# Antibody Fv variants against csn3

The binder covered a mostly helical surface of COP9 signalosome complex subunit 3 (csn3) from Dictyostelium discoideum. There, a hydrophobic patch containing a tryptophan lay beside several lysines and a short loop. The structures and binding outcomes described here were all computed, and none was measured.

Target sequence: AFKKYKKAIEAFKFVITAPASALSAITVEAYKKYLIVYLIQFGSVQHFPKCTPAVVQRNIKSHCKPYTEFVQSFSNGNINDIMNKASSGAEFFQKDSNWGLVKLSIKSTYRRNIKKLTQTFMTLSINDIAEKVSLPKAKAEQFVLKMIEEGEIFATINQKDGMVTFDECFE

Starting antibody Fv: VH: EVQLVQSGAEVKKPGESLKISCKGSGYSFTDYWLGWVRQMPGKGLDWIGIIYPGDSDTRYSPSFQGQVTMSVDKSITTAYLQWNSLKASDTAMYYCARLGFFDYGAFDIWGQGTLVTVSS VL: DIQMTQSPSSLSASVGDRVTITCRASQGISSYLAWYQQKPEKAPKSLIYAASSLQSGVPSRFSGSGSGTDFTLTISSLQPEDFATYYCQQYNSYPLTFGQGTKLEIK

Computed backbone of the complex, before any changes:
């Protein structure tokens, strides 16, 4: 499900960059989803696709304020700021039926932060990982197990002491 | 308005089956964990489990594993707690409750409770 | 399993008093602790999450503190409507576990 965002991004870009003399509701909806899905896929913010019409660039931000504020919070990398912006915009995201995407973007940030730990440390306990990424132990363990199952990280969990050893994968 | 509305009180005999319900409204039902909590008469709160309606991922307390079944029907935004064979010791108030936005916060919205009485 | 132990089991206090209820976890739970208020015949109501963060709509006389294993709920100036049973709950580890409750009676 999460692995097909590149195709979705191209579809949203097609709608956003279409020639236009005025801002349409379809363009506004595509831009909202574009911002969040781009963040999920790449972990960074790109406000406008190349060749976005000037009328769109000039007018669209006032229609998407909760979304632009939310994605901008990722520039600082502070998970607490991200969570605060998600919470403050929650009503708008829910009315747009985009709340699930917002939660996915937050989950993808936790996964990226955990992956960065595997590149810095040879071993960490689940407690250490949880503390470093600001999650309850139960949720951190769930992320680590799922990331191992999906091949996103290569690690062994010692069930007896809760230590995670990060393995190298030469493939 | 965010609400969890539970089915009405039940009076049952030991050995009977029962399925009680919790309907969520005013929020994106599939995007929040929903939990069940038991309170025996005059006692404290016991966590039964949580279920994620989006994919039906479940976590049961060991004390309740195999004793009850949690399920959801996403099309009507309703969660269920089900017994195949009730015991007198199942007499309690049962609450459904939504886990907060962060998936790891407090239960922020509670249903009104369903009183289940099991007696011969 | 992480056992949550509340102290005291019950207490009586007068309107205007400062009331403190404690909660101890059998293992470290960082700050992943919630407090609930339950009035007779009512569903619990969330007061505090993350040990010290007040839920929306909760009066400022309620406060929480602590991390690790020792946590405190404080009511700075007790009001008549604060008669209730209070529960702590950890959400660091599964299974989620509640304290046994503290019954607060108003003199």
């Amino acid at each position: 499900a999460f692995k097909k965002y590149k195709k979705a991004i191209e579809a949203f870009k097609f709608v956003i960059t279409a020639p236009a003399s005025a801002l349409s509701a379809i363009t506004v909806e595509a831009y909202k989803k574009y911002l969040i899905v781009y963040l999920i896929q790449f972990g960074s913010v790109q406000h406008f696709p190349k060749c976005t019409p000037a009328v769109v660039q000039r007018n669209i931000k006032s229609h998407c304020k909760p979304y632009t504020e939310f994605v901008q919070s990722f520039s600082n990398g502070n998970i607490n700021d991200i969570m605060n912006k998600a919470s403050s915009g929650a009503e708008f995201f829910q009315k747009d039926s985009n709340w699930g995407l917002v939660k996915l973007s937050i989950k993808s940030t936790y996964r990226r932060n955990i992956k960065k730990l595997t590149q810095t440390f040879m071993t960490l306990s689940i407690n250490d990982i949880a503390e470093k990424v600001s999650l309850p132990k139960a949720k951190a363990e769930q992320f680590v197990l799922k990331m191992i199952e999906e091949g996103e990280i290569f690690a062994t969990i010692n069930q007896k002491d809760g230590m995670v050893t990060f393995d190298e994968c030469f493939e | 308005e965010v609400q969890l509305v539970q089915s009405g009180a039940e009076v049952k005999k030991p050995g009977e089956s029962l399925k009680i319900s919790c309907k969520g409204s005013g929020y994106s039902f599939t995007d929040y964990w929903l939990g069940w909590v038991r309170q025996m008469p005059g006692k404290g709160l016991d966590w039964i489990g949580i279920i994620y309606p989006g994919d039906s991922d479940t976590r049961y307390s060991p004390s309740f594993q195999g004793q009850v079944t949690m399920s959801v029907d996403k099309s009507i935004t309703t969660a269920y707690l089900q017994w195949n064979s009730l015991k007198a010791s199942d007499t309690a108030m049962y609450y459904c409750a939504r886990l907060g936005f962060f998936d790891y916060g407090a239960f922020d919205i509670w249903g009104q409770g369903t009183l289940v009485t099991v007696s011969s | 399993d992480i056992q949550m132990t509340q102290s005291p089991s019950s207490l009586s206090a007068s309107v205007g008093d400062r009331v403190t209820i404690t909660c101890r976890a059998s293992q470290g739970i960082s700050s992943y602790l919630a407090w609930y208020q339950q009035k007779p015949e009512k569903a619990p109501k969330s007061l505090i999450y993350a040990a010290s963060s007040l839920q929306s709509g909760v009066p400022s006389r309620f406060s929480g503190s602590g991390s690790g294993t020792d946590f405190t709920l404080t009511i700075s100036s007790l009001q008549p409507e604060d008669f209730a049973t209070y529960y702590c709950q950890q959400y660091n580890s599964y299974p989620l576990t509640f304290g046994q409750g503290t019954k607060l009676e108003i003199k």

Residues are numbered sequentially along each chain, and the binder's are labelled heavy or light. At the start, heavy F101 in CDR-H3 rested on the hydrophobic patch, heavy Y32 lay against target W99, and heavy D103 formed a salt bridge with target K103. Light Y32, N92 and Y94 covered the target from L135 to A138.

1. The first variant combined heavy G100D and G105S in CDR-H3, where neither glycine had a steady contact with the target. Predicted binding was essentially unchanged, so the starting design remained the template for further substitutions. Neither new side chain engaged the target, and heavy F101 lost its contact with target M83. The loop apparently had room for both side chains.

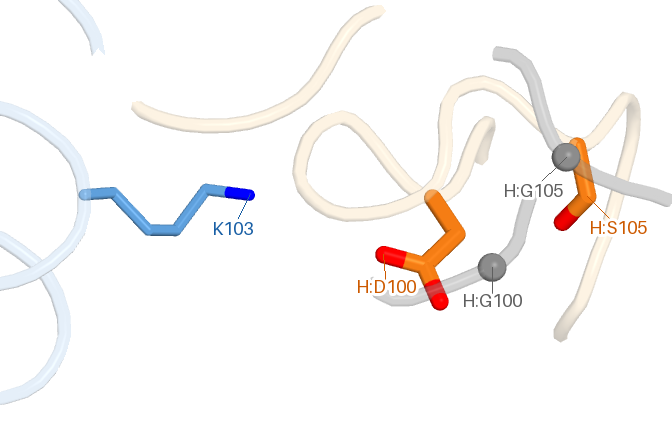
Heavy G100D and G105S are shown with target K103, with old side chains in gray, new ones in orange and target residues in blue. Only one of the repeated predictions is pictured each time, with dashes for its possible hydrogen bonds; the text goes by what most predictions agree on, which may be fewer bonds.

2. Heavy L99E was paired with heavy G100D, replacing two CDR-H3 residues that made no lasting target contact. The pair was predicted to destabilize the complex greatly and was discarded. No reliable pose emerged, so new contacts could not be assigned. Since heavy G100D had been tolerated in variant 1, suspicion fell on the glutamate, or on the two adjacent negative charges, which may have disturbed the base of the loop.

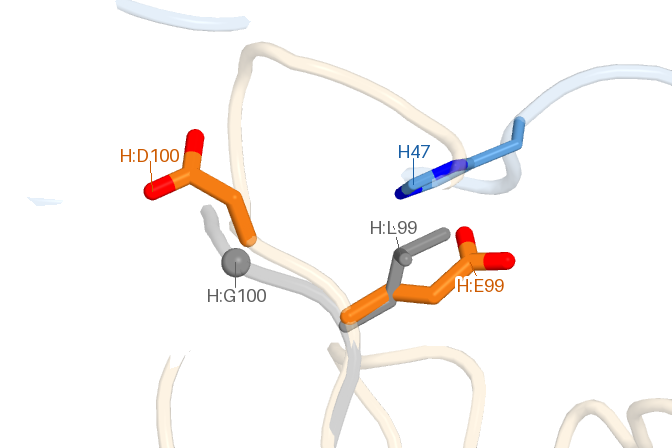
Heavy L99E and G100D are shown with target H47, with the old binder superimposed on the new pose.

3. Heavy F101L changed the CDR-H3 residue that lay against target M83, A86, W99 and I106. This variant was predicted to bind more tightly and became the template. The leucine kept only target W99, but neighboring heavy F102 gained contacts with target A86 and W99, and the backbone of heavy D103 formed a hydrogen bond to target K139. The smaller side chain may have let the loop resettle, sharing the hydrophobic patch between two residues.

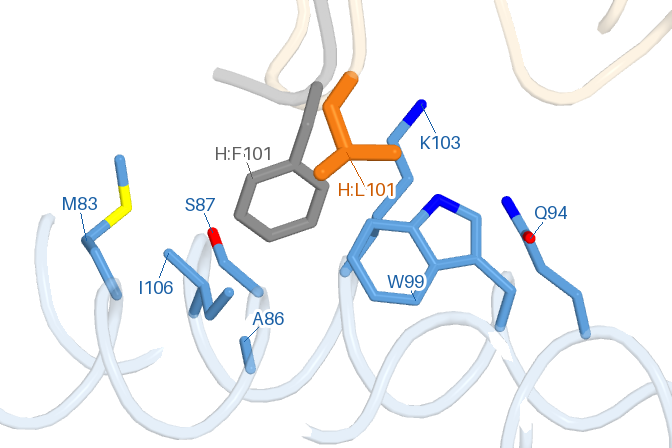
Heavy F101L is shown among target M83, A86, S87, Q94, W99, K103 and I106.

4. Heavy D57Y in CDR-H2 was combined with heavy G100D and L101F. Of the old residues, only the leucine touched the target consistently, at W99. The prediction, with some doubt, was that the variant bound more weakly, and the template was kept. The restored phenylalanine also reached only target W99, and the other two new residues found no partner. Heavy F102 lost target W99 and heavy Y104 lost target K139. Those losses may explain the result, but could not be traced to one substitution.

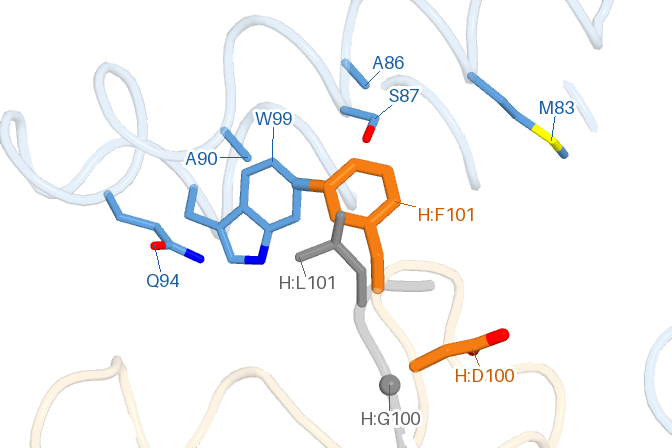
Heavy L101F and G100D are shown with target M83, A86, S87, A90, Q94 and W99.

5. Light N92H replaced a CDR-L3 asparagine whose backbone hydrogen-bonded to the backbone of target K137 and A138, and whose side chain bonded to the backbone of K137. The substitution was predicted to destabilize the complex, though not with certainty, and was dropped. Histidine kept the bonds between backbones, leaned on target K137 and hydrogen-bonded to target N127, while heavy D31 and Y32 also gained contacts. The asparagine's side-chain bond was gone, however, and its close fit to the target backbone may have been worth more than these additions.

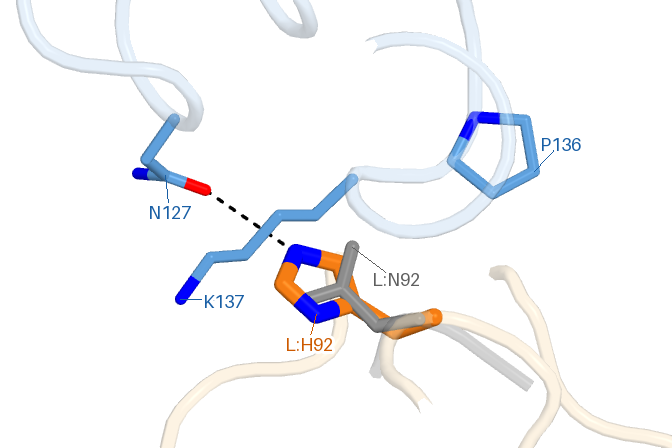
Light N92H is shown with target N127, P136 and K137.

6. Heavy G100D was tried alone, at a glycine that still had no steady target contact. It was predicted to stabilize the complex and was carried forward with heavy L101. The aspartate itself did not engage the target. Elsewhere, heavy D31 settled against target G100 and bonded to its backbone, and heavy Y32 bonded to target W99. Heavy D103 lost a salt bridge to target K107, and heavy Y104 lost target K139. The benefit was presumably indirect, perhaps a less flexible loop or added negative charge facing a lysine-rich surface. The earlier combinations suggested that accompanying residues could mask it.

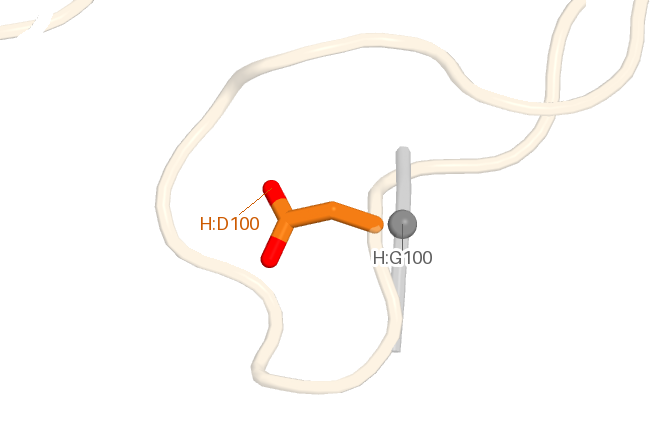
Heavy G100D is shown with no target residue near enough to draw.

7. Heavy L101F, A106Y and I109Y were introduced together in CDR-H3. In the current template, the leucine touched target A90 and W99 and bonded through its backbone to target K103, while the other two positions lacked steady contacts. The variant was predicted to bind about as tightly as the template and was not adopted. Phenylalanine kept the backbone bond and lay against target W99, V102 and K103, but neither tyrosine engaged. Gains by heavy D103 at target K107 and K139 may have been offset by contacts that heavy D31 and Y32 lost.

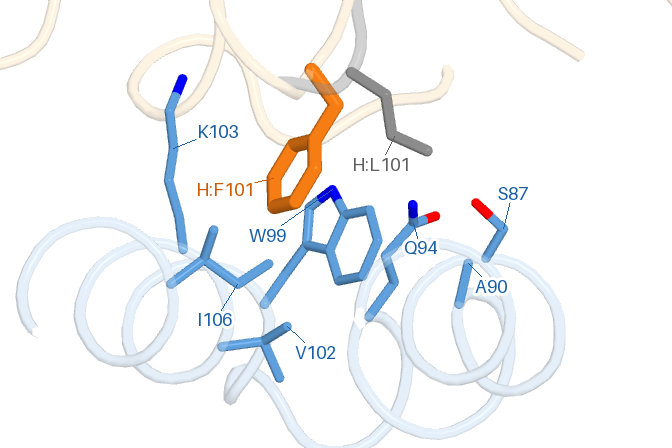
Heavy L101F is shown with target S87, A90, Q94, W99, V102, K103 and I106.

8. Heavy D31M and light Y32V altered the first CDR of each chain. The aspartate had touched target G100 and hydrogen-bonded to its backbone and to K103. The tyrosine had covered target L135 and P136 and bonded to the backbone of L135. This variant was predicted to bind far more weakly and was rejected. It could not be placed on the target with confidence. Neither new side chain could reproduce the old hydrogen bonds, and valine lacks the broad ring, so two separate anchors may have failed together. Their individual shares remained unknown.

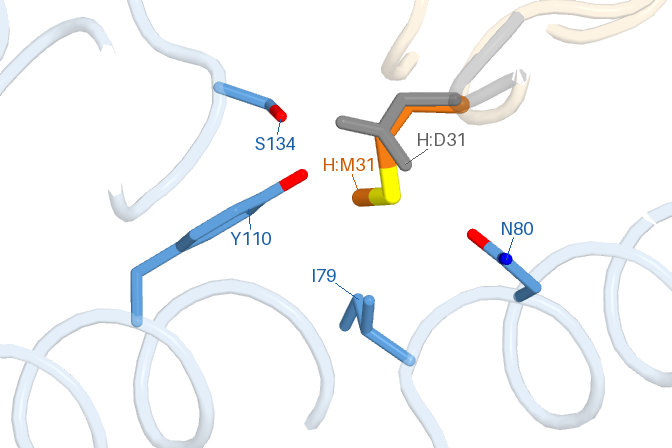
Heavy D31M is shown with target I79, N80, Y110 and S134, with the old binder superimposed on the new pose.

9. Heavy D31E was paired with heavy L101F. The aspartate had contacted target G100 and K103, and the leucine target A90, W99 and K103. The predicted stability of the complex hardly moved, and the template stayed. Glutamate kept its contact with target G100 and its backbone bond to K103, but lacked the hydrogen bond to G100. Phenylalanine sat as in variant 7. Heavy D103 regained its salt bridge to target K107, while heavy Y32 and F102 lost contacts, so gains and losses plausibly cancelled.

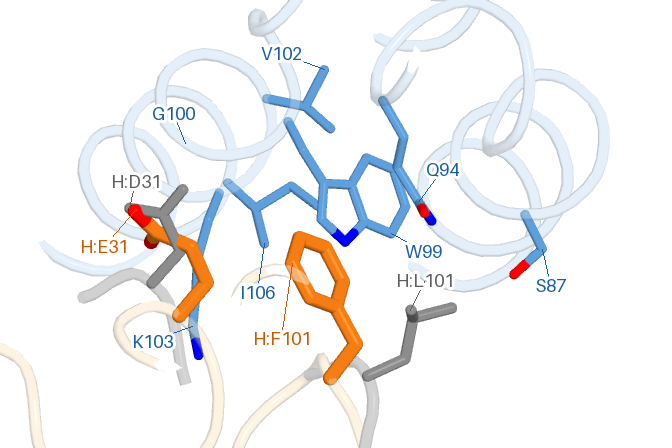
Heavy L101F and D31E are shown with target residues including W99, G100, V102 and K103.

10. Heavy T30D in CDR-H1 accompanied heavy L101F. The threonine had no regular partner, and the leucine met target A90, W99 and K103. The pair was predicted to leave binding much the same and was not kept. The new aspartate made no steady contact, and phenylalanine returned to its starting partners, target M83, A86, W99 and I106. That wider coverage may have been balanced by heavy F102 leaving target W99 and heavy D31 no longer resting on target G100.

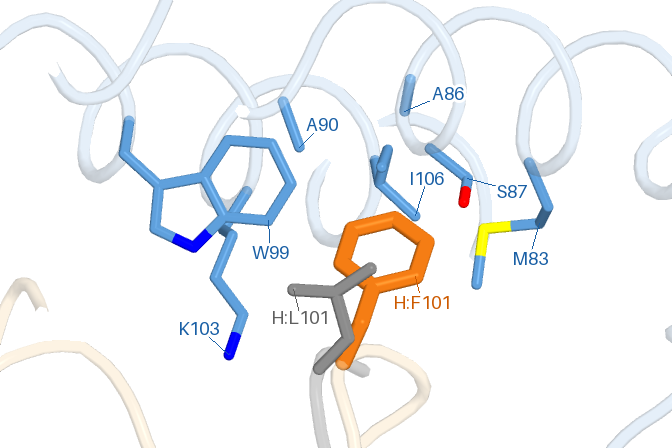
Heavy L101F is shown with target M83, A86, S87, A90, W99, K103 and I106.

11. Heavy Y52W in CDR-H2 was combined with heavy L101F. The tyrosine had only grazed target K107, and the leucine again contacted target A90, W99 and K103. Predicted to bind slightly more tightly, this variant became the template. Tryptophan lay against target K103, while phenylalanine touched target W99, V102 and K103 and kept the backbone bond. Heavy D31, Y32 and F102 gave up some contact. A lysine's long hydrocarbon stem suits aromatic neighbors, so flanking it with both rings may have supplied the small gain, although neither substitution was tested alone.

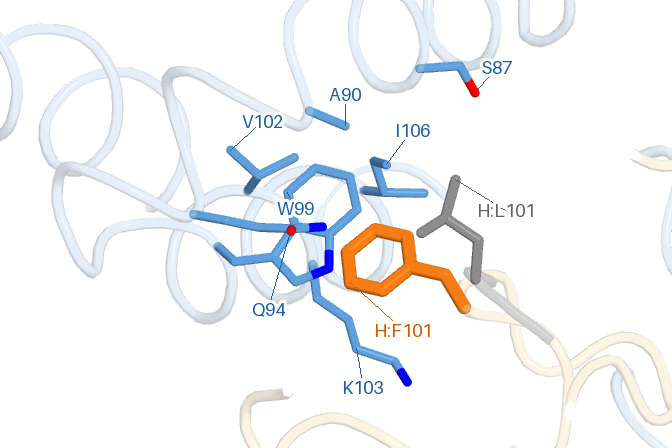
Heavy L101F is shown amid target S87, A90, Q94, W99, V102, K103 and I106.

12. Heavy W52Y and F102L replaced the tryptophan on target K103 and the phenylalanine on target M83, A86 and I106. Together they were predicted to destabilize the complex, and neither was retained. Tyrosine merely brushed target K107, and leucine reached only target M83. Heavy F101 exchanged its packing on target V102 and K103 for S87, and heavy Y32 regained a hydrogen bond to target Q94. Reduced coverage of both the patch and the lysine was the likely cost.

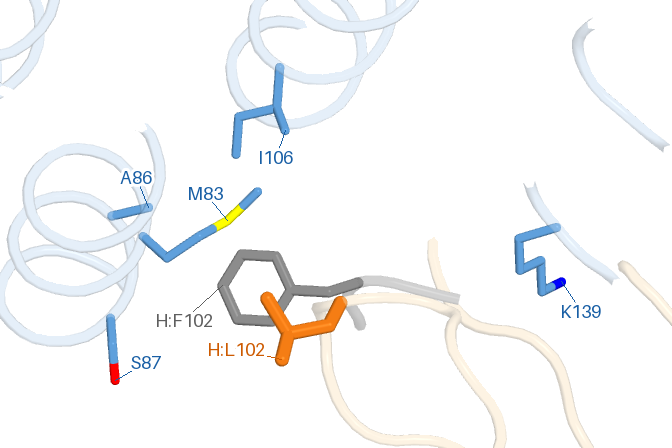
Heavy F102L is shown with target M83, A86, S87, I106 and K139.

13. Heavy I50Y and W52Y were made in CDR-H2, where the isoleucine had no steady contact and the tryptophan rested on target K103. Binding was predicted to be about equal, so the template stood. Heavy Y52 only skimmed target K103 and K107, but heavy Y50 hydrogen-bonded to target K139, and heavy D57 gained a salt bridge with target K146. These polar contacts may have made up for the missing tryptophan.

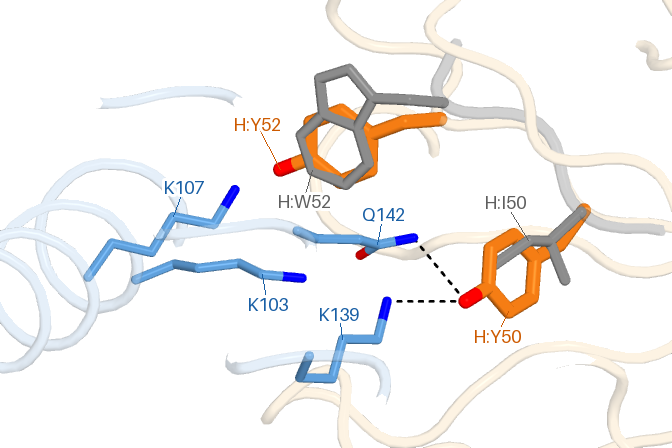
Heavy W52Y and I50Y are shown with target K103, K107, K139 and Q142.

14. Heavy S28R, at a CDR-H1 serine with no steady contact, was paired with heavy W52Y, which removed the tryptophan from target K103. The variant was predicted to bind more weakly and was set aside. Arginine found no partner, and tyrosine made only glancing contact with target K103 and K107. The lost packing apparently went uncompensated, and extra positive charge may also have been unfavorable against this lysine-rich surface.

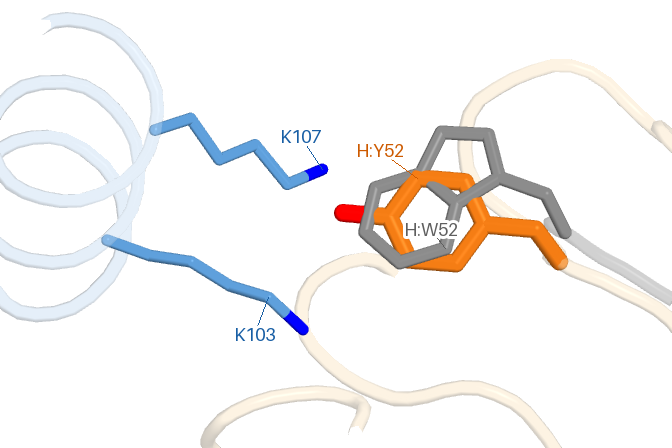
Heavy W52Y is shown with target K103 and K107.

The best design overall was variant 11: VH: EVQLVQSGAEVKKPGESLKISCKGSGYSFTDYWLGWVRQMPGKGLDWIGIIWPGDSDTRYSPSFQGQVTMSVDKSITTAYLQWNSLKASDTAMYYCARLDFFDYGAFDIWGQGTLVTVSS VL: DIQMTQSPSSLSASVGDRVTITCRASQGISSYLAWYQQKPEKAPKSLIYAASSLQSGVPSRFSGSGSGTDFTLTISSLQPEDFATYYCQQYNSYPLTFGQGTKLEIK

It differed from the start by heavy Y52W and G100D, since heavy position 101 had returned to phenylalanine. It was predicted to bind far more tightly than the starting Fv, and its interface was modelled with confidence.

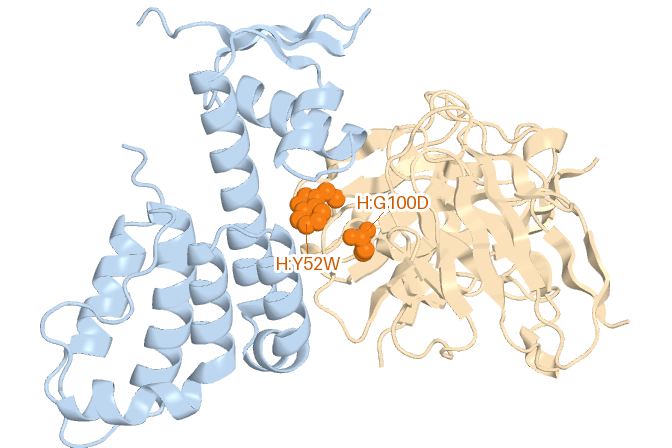
The whole final complex is shown with the target in pale blue, the binder in pale orange and the side chains that differ from the start as orange spheres.

On the target's hydrophobic patch, the predictions favored large nonpolar side chains: heavy F102 on target M83, A86 and I106, and heavy Y32 and F101 on target W99. Leucine also served at heavy 101, and did better than phenylalanine in the starting background. Around the lysines, they favored rings and acids, with heavy W52 and F101 against target K103 and heavy D103 bridging to target K103 and K107. Aspartate at heavy 100 helped without a direct contact.

Along the target loop, the favored design used tyrosines that both packed and hydrogen-bonded. Heavy Y104 and light Y32 covered target L135 and P136, with light Y94 nearby on target A138. Short polar side chains, heavy D31 and light N92, bonded to the target backbone, although glutamate was tolerated at heavy 31 in one combination.

The predictions argued most strongly against acids at both heavy 99 and 100, and against replacing heavy D31 and light Y32 together with nonpolar residues. They also disfavored giving up heavy W52 alongside either leucine at heavy 102 or arginine at heavy 28, and, less certainly, histidine at light 92.